Antibody edits against a bacterial ADP-ribosylglycohydrolase

Target ADP-ribosylglycohydrolase, whose residues carry no prefix: MSHVCPICAVVLEPMPRYPRYVCENCATRAVTAEGRPLVFGNEGLSGGFIAQYADTGEPYDSHACWIDGIPCHADEHRFGGIVIEVLA

Starting antibody Fv, with heavy (H:) and light (L:) chains each numbered sequentially: VH: QVQLVESGPEMRKPGESLKISCKTSGYIFPDDLIAWVRQLPGKGLQWMGIIILGDSDARYHPSVQGHVTMSTDSSLTTAYLQWSSLKASDTGIYYCARTRGGSGSRFRFDSWGQGTLVTVSS VL: DIQLTQSPDSLAVSLGERATINCKSSQSPPPYSLDDNVLAWYQHKSGQPPKLLFFWASIRASGVSDRFSGSGSGTDFTLTIDNLQAEDVALYYCQHYRDGTWNFGQGTKLEIK

In silico complex, binder last:
Amino acid sequence: MSHVCPICAVVLEPMPRYPRYVCENCATRAVTAEGRPLVFGNEGLSGGFIAQYADTGEPYDSHACWIDGIPCHADEHRFGGIVIEVLA
Amino acid sequence: QVQLVESGPEMRKPGESLKISCKTSGYIFPDDLIAWVRQLPGKGLQWMGIIILGDSDARYHPSVQGHVTMSTDSSLTTAYLQWSSLKASDTGIYYCARTRGGSGSRFRFDSWGQGTLVTVSS
Amino acid sequence: DIQLTQSPDSLAVSLGERATINCKSSQSPPPYSLDDNVLAWYQHKSGQPPKLLFFWASIRASGVSDRFSGSGSGTDFTLTIDNLQAEDVALYYCQHYRDGTWNFGQGTKLEIK
């Protein structure tokens, strides 16, 4: 019926394929296990999911991230863009 | 190469049903997407929705949600757009367009059908 | 609701001169996203389907003349046509992807002056 962000409980449109997805505001707070901020993208024609440390631009070779200490997985949305889900 | 061939022009009255088609050929893959884009009289291009060819998972623009249905055939080569009840305001040209399913490719429409003219009038 | 606004709505340019079309998005890319140039350009001539010109703002599609160029990022994008030819008369559309939707600008009509 409806979906709430599993981090902050804001009401969101349901996405049946991504039942644990977080809102945009929470996604902006994604960090590494060490607390370094992350940004994500879909770089290049043949490229896929990419992540970088937001402060340095260095590659982060992982899908794993944390939002308010909650472990999450970032990936490409099936229709494009980035989706972050809390781990089940 | 990819080719998209749409079904021919249609004339209908308000309240009638209609199903139009977009047959794909060439280098087409199950995770490729077919979008429907319309041009109403005096208007620009409007994205209506998009469907994944291989499994019929679809996303609709809110303005047409519940009014149209997108589908694919079991051979995964033809996409369909259908109305259960046409309105006069549905008159326009309907294009199908392909985007590759690969990462980074889903943001653009690299191949287009010729368009299907749909005329709905009393 | 995301809006793409093209300017101008209509443009008349002399043969051999330069035409410039701008496209502006009402929203910035999401702060967590590196993808700040997810914009395509299309040429739409009467009686033909639209034709892809550029994607990722500045990457030229196959078969597109080098007289055309695309640029921009964030919210502001530009299509430029140098050495304008009669065959360039068309409607031009920008198209953006944001929040799970593919959005078109309202179109720009290019004519020979």

Every structure and binding effect described here is computed, and none has been measured.

1. What do H:L33P, H:D55S and H:G104S do to the starting design? Predicted affinity falls sharply, and the edits are dropped. Originally, H:Leu33 in CDR-H1 rests against Phe79, H:Asp55 in CDR-H2 forms salt bridges with Arg17 and Arg78, and H:Gly104 in CDR-H3 skims the target. The variant has no reliable bound structure, so lost hydrophobic contact, lost charge and reduced loop flexibility all remain possible causes.

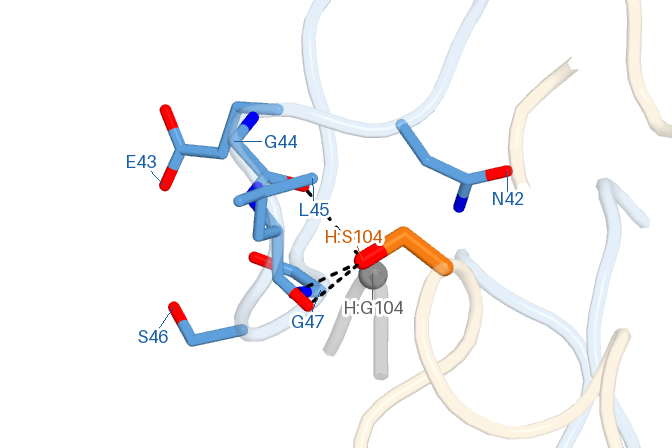
H:G104S is shown near Asn42, Gly44 and Gly47, with the old side chain in gray, the new one in orange and target residues in blue. In every panel, a dashed line is a polar contact in that particular model; the description keeps to bonds found in a majority of the models.

2. How do L:Y32L and L:D35E fare in CDR-L1? The result is a far poorer predicted binder, and the starting design stays. L:Tyr32 lies against Glu24, Ala27, Thr28, Phe40 and Ile82, and shares a backbone hydrogen bond with Phe40. L:Asp35 touches Gly41 and hydrogen-bonds to the Asn42 backbone. Leucine may cover too little surface, or glutamate may overreach, but the variant's placement is too uncertain to tell.

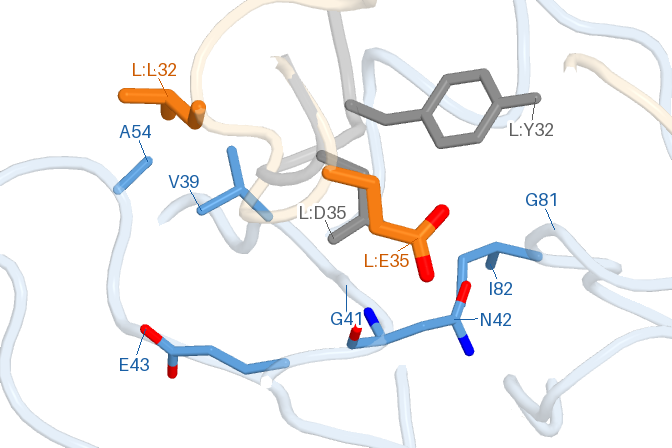
L:Y32L and L:D35E are overlaid on the earlier design's pose, near Val39, Gly41, Asn42 and Ile82.

3. What comes of pairing H:I52F with L:S33L? The modelled interaction gets stronger, making this the best design so far. In CDR-H2, H:Phe52 meets Arg78 and Phe79 as isoleucine did, now with a flat ring suited to both. In CDR-L1, serine only grazed Phe40, whereas L:Leu33 makes a hydrophobic contact with Ile82. Elsewhere, H:Ser105 and L:Trp56 engage Leu45, while losses include the salt bridge from H:Arg106 to Glu76. Better nonpolar packing plausibly explains the gain, though neither edit is tested alone.

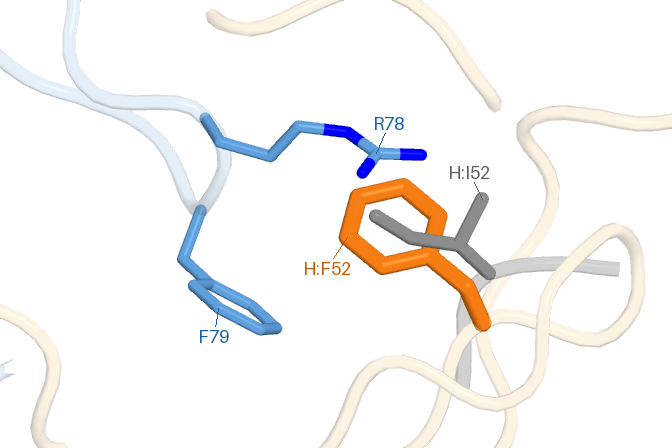
H:I52F is shown beside Arg78 and Phe79.

4. Where do H:F52Y, H:D57N and H:R59S, all in CDR-H2, take the new design? It underperforms badly in silico, so none is kept. H:Phe52, H:Asp57 and H:Arg59 all touch Phe79 beforehand, and H:Asp57 also pairs with Arg17 and Arg78. Neutral asparagine cannot form those salt bridges, and serine has little of arginine's reach. Either could matter, as could the added hydroxyl, but no dependable complex emerges to separate them.

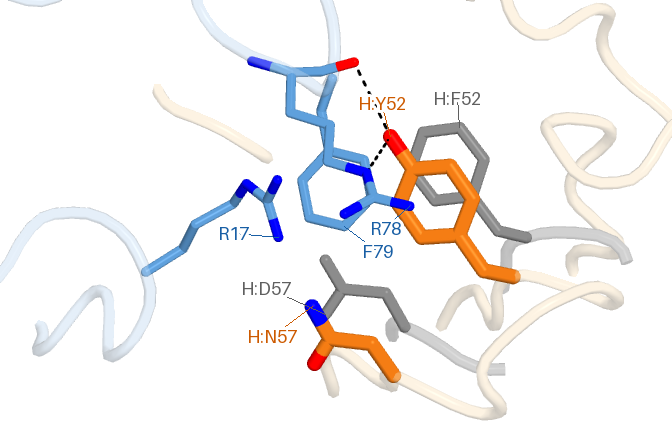
H:F52Y and H:D57N are shown with Arg17, Arg78 and Phe79.

5. What is the effect of H:A58G with L:Y97F? Predicted affinity is about unchanged, and the design from step 3 stays. H:Ala58 and its glycine replacement only brush Phe79. In CDR-L3, L:Tyr97 hydrogen-bonds to the backbone of Phe79 and Gly80; phenylalanine gives up those bonds but keeps its ring against Gly80. The hydroxyl therefore seems dispensable here, perhaps because bonding to the target merely replaces bonding to water.

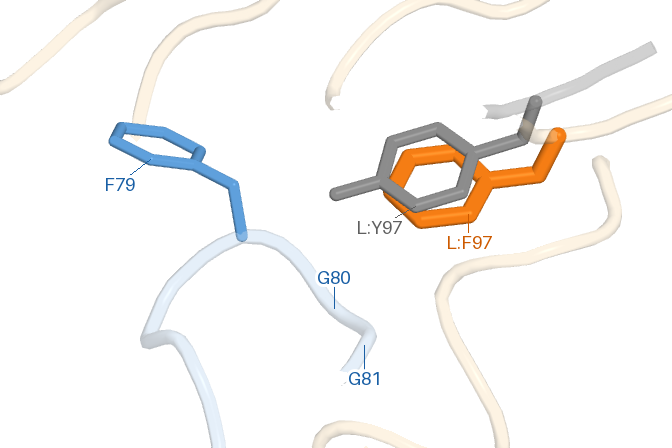
L:Y97F is shown next to Phe79, Gly80 and Gly81.

6. What happens with H:I50V and L:Y32V? The modelled interaction gets much weaker, and both are discarded. H:Ile50 in CDR-H2 contacts Phe79, while L:Tyr32 covers the helical residues Glu24, Ala27 and Thr28. Both edits shrink a contacting side chain, and the variant cannot be placed with confidence. Together with step 2, this raises the suspicion that a smaller aliphatic group cannot stand in for the L:Tyr32 ring.

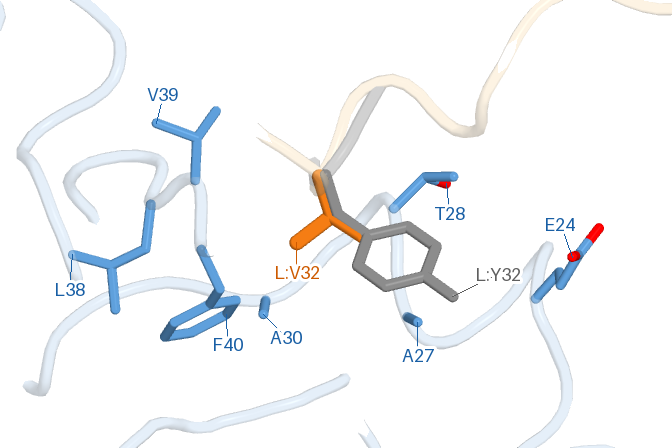
L:Y32V is shown with Glu24, Ala27, Thr28 and Phe40.

7. How does the combination of H:I50F, H:F52V and H:F107N compare? It is a poorer predicted binder and is set aside. H:Phe50 still meets Phe79, but H:Val52 holds only Phe79 and loses Arg78. In CDR-H3, H:Phe107 lay against Gly80 and Gly81, whereas asparagine finds no lasting partner. The hydrogen bond from H:Ser105 to Leu45 and the contact of L:Pro30 with Glu24 also disappear. A new ring at H:50 apparently fails to offset the rings removed elsewhere.

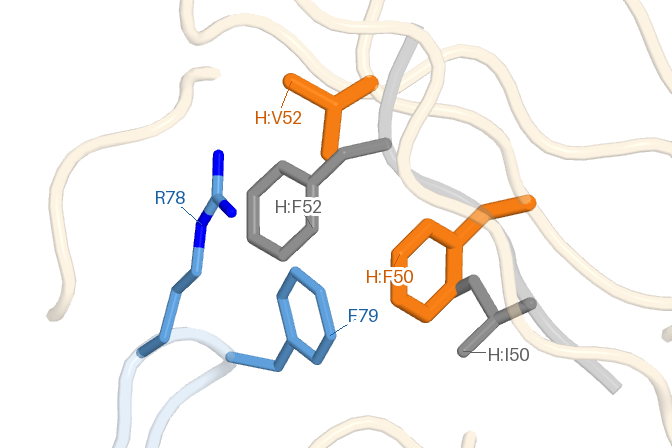
H:F52V and H:I50F are shown beside Arg78 and Phe79.

8. What follows from H:S103H, H:S105Y and L:L33I? Predicted affinity falls steeply, leaving the design from step 3 in place. In CDR-H3, H:Ser103 hydrogen-bonds to Asn42 and Glu76, and H:Ser105 to the Leu45 backbone, while L:Leu33 touches Ile82. Rings may not fit where serines sit so close to the target, and isoleucine branches differently from leucine. Without a trustworthy model of the variant, both ideas remain conjecture.

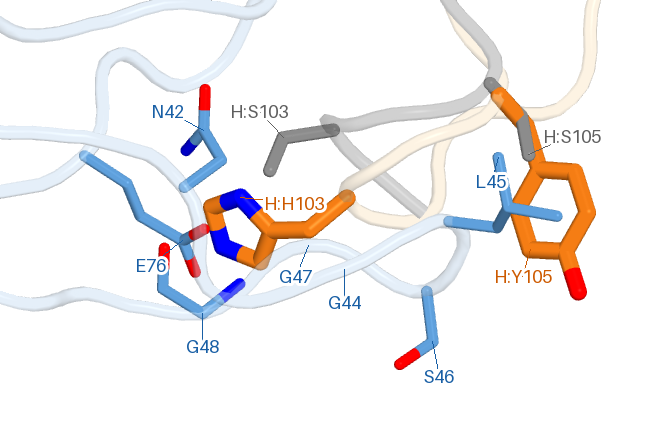
H:S103H and H:S105Y are overlaid on the earlier design's pose, near Asn42, Leu45 and Glu76.

9. And what of H:D57E together with L:D99N? This pair outperforms the best design so far in silico and is carried forward. H:Glu57 keeps aspartate's salt bridges to Arg17 and Arg78 and its contact with Phe79, and the longer chain now also lies along Arg17. In CDR-L3, L:Asp99 only grazed Met15, while L:Asn99 grazes both Met15 and Glu24. Extra reach toward the arginines may help, as may removing a negative charge near Glu24.

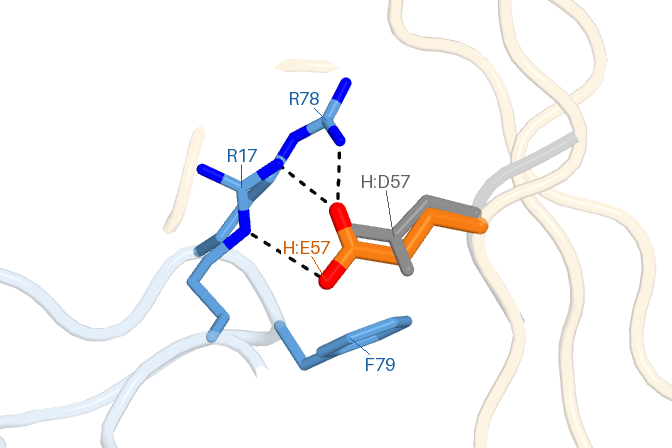
H:D57E is shown with Arg17, Arg78 and Phe79.

10. What do H:F52Y and L:L34P bring? A much weaker modelled interaction results, and neither is retained. H:Phe52 sits against Arg78 and Phe79. L:Leu34 in CDR-L1 nestles among the target's strand residues Val39, Phe40, Gly41, Ile50 and Gln52, with a backbone hydrogen bond to Phe40. Proline has less reach and no amide hydrogen, so it could disrupt both packing and backbone pairing, although no credible complex is available to confirm this.

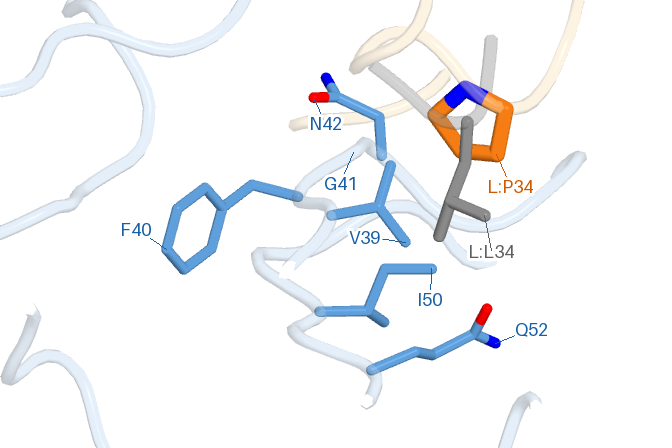
L:L34P is shown among Val39, Phe40, Gly41, Ile50 and Gln52.

11. How does the design respond to H:I50P, H:S103A and L:F55G? Predicted affinity rises, and all three join the best design so far. H:Pro50 preserves the contact with Phe79. H:Ala103 gives up serine's hydrogen bonds to Asn42 and Glu76 and its contact with Gly80, but rests against Glu76 and forms a backbone hydrogen bond with Gly81. The framework residue L:Phe55 only skimmed Leu45, and glycine makes no steady contact. A closer backbone fit in CDR-H3 is a plausible explanation, but the edits' contributions cannot be separated.

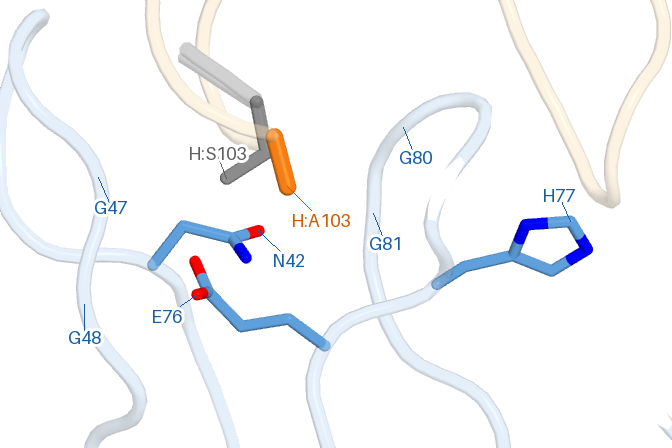
H:S103A is shown near Asn42, Glu76, Gly80 and Gly81.

12. What happens when H:F52Y comes with H:D55M and L:Y97V? The variant underperforms in silico, so the design from step 11 stays. H:Tyr52 keeps the ring's contacts and adds a hydrogen bond to Arg78, but H:Met55 loses aspartate's salt bridge to Arg78 and merely brushes Arg17. L:Val97 still touches Gly80, without the hydrogen bond. Arg78 also loses its salt bridge with H:Glu57 and its backbone bond with H:Arg106, and H:Ala103 leaves Glu76. These losses seem to outweigh the gains, which include H:Phe107 contacts with Asn42, Gly80 and Gly81.

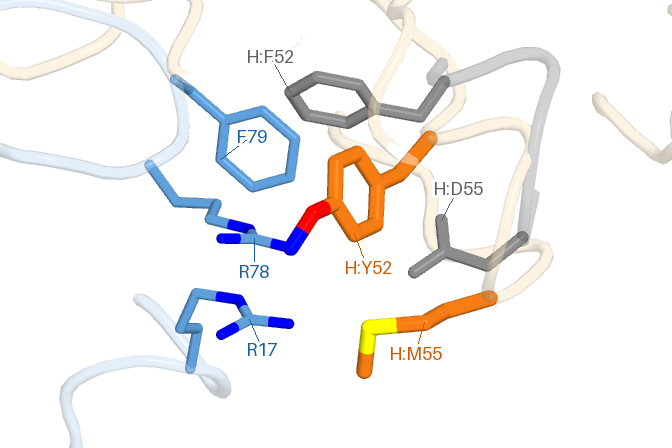
H:F52Y and H:D55M are shown with Arg17, Arg78 and Phe79.

13. How do H:L33W and L:Y32D turn out? They make a far poorer predicted binder and are dropped. Tryptophan may crowd the place where H:Leu33 meets Phe79. Aspartate removes the L:Tyr32 ring from Glu24, Ala27 and Thr28 and could bring a negative charge up to Glu24. The variant settles on no convincing position, so either or both may be responsible.

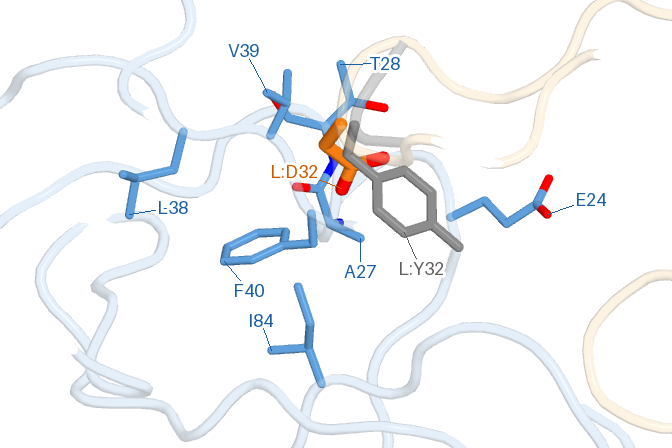
L:Y32D is overlaid on the earlier design's pose, near Glu24, Ala27, Thr28 and Phe40.

14. What if H:L33W is paired with H:E57Y instead? The modelled interaction gets far weaker, and the best design so far is unchanged. H:Leu33 and H:Glu57 both border Phe79, so the edits add bulk around the same ring, and tyrosine cannot replace glutamate's salt bridges to Arg17 and Arg78. Crowding and lost charge are reasonable guesses, with no reliable structure to check them against.

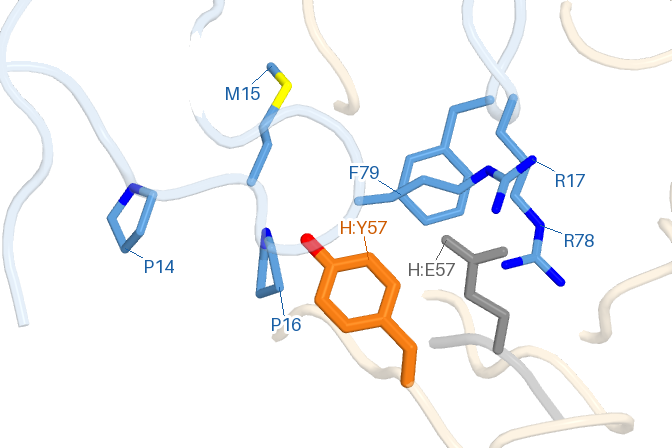
H:E57Y is shown with Arg17, Arg78 and Phe79.

15. What is the result of H:F52Y, H:E57R and H:G101E? Predicted affinity falls by a wide margin, and the edits are not kept. H:Phe52 contacts Arg78 and Phe79, H:Glu57 pairs with Arg17 and Arg78, and H:Gly101 in CDR-H3 skims Leu45. Putting arginine opposite those arginines would turn attraction into repulsion, a likely cause, though the variant's placement is uncertain and the other edits may contribute.

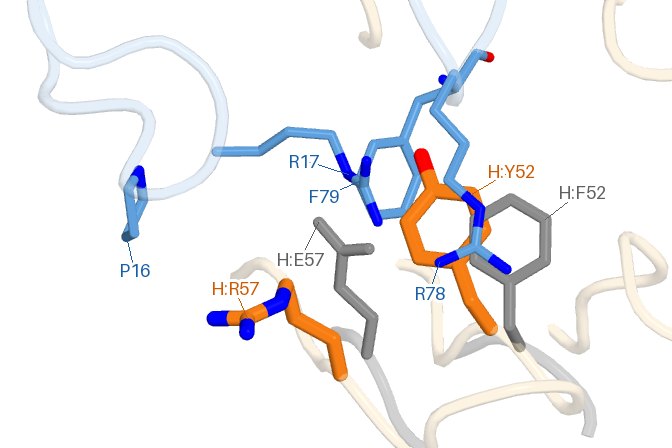
H:E57R and H:F52Y are overlaid on the earlier design's pose, near Arg17, Arg78 and Phe79.

The best design overall is the one from step 11, a far better predicted binder than the start, with a confidently modelled interface. It carries H:I50P, H:I52F, H:D57E, H:S103A, L:S33L, L:F55G and L:D99N.

Its sequence is: VH: QVQLVESGPEMRKPGESLKISCKTSGYIFPDDLIAWVRQLPGKGLQWMGPIFLGDSEARYHPSVQGHVTMSTDSSLTTAYLQWSSLKASDTGIYYCARTRGGAGSRFRFDSWGQGTLVTVSS VL: DIQLTQSPDSLAVSLGERATINCKSSQSPPPYLLDDNVLAWYQHKSGQPPKLLFGWASIRASGVSDRFSGSGSGTDFTLTIDNLQAEDVALYYCQHYRNGTWNFGQGTKLEIK

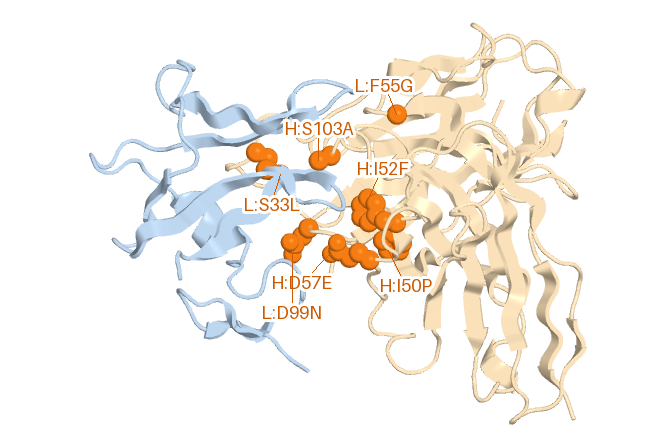
The whole final complex is shown with the target in pale blue, the binder in pale orange and side chains that differ from the start as orange spheres.

So what does this target want? The predictions favor enclosing Phe79 with H:Leu33, H:Pro50 and H:Phe52, supported by the long side chains of H:Arg59 and H:Arg106. Beside it, they favor acids: H:Glu57 for Arg17 and Arg78, with H:Asp31 and H:Asp55 also serving Arg78. In CDR-H3, they favor small residues at H:102, H:103 and H:105 that can hydrogen-bond to the backbone of Leu45 or Gly81.

On the light chain, the predictions favor L:Tyr32 against the helix and leucines at L:33 and L:34 against the strands, with backbone pairing to Phe40 preserved. Glu24 suits the positive L:Arg98 and perhaps a neutral residue at L:99, while L:97 accepts either tyrosine or phenylalanine against Gly80.

The predictions argue against removing the acids at H:55 or H:57, shrinking L:Tyr32, replacing H:Leu33 with proline or tryptophan, and putting proline at L:34 or rings at H:103 and H:105. Tyrosine at H:52 also appears only in poorer predicted binders. Because every step combines edits, these warnings describe patterns and do not isolate any single residue's effect.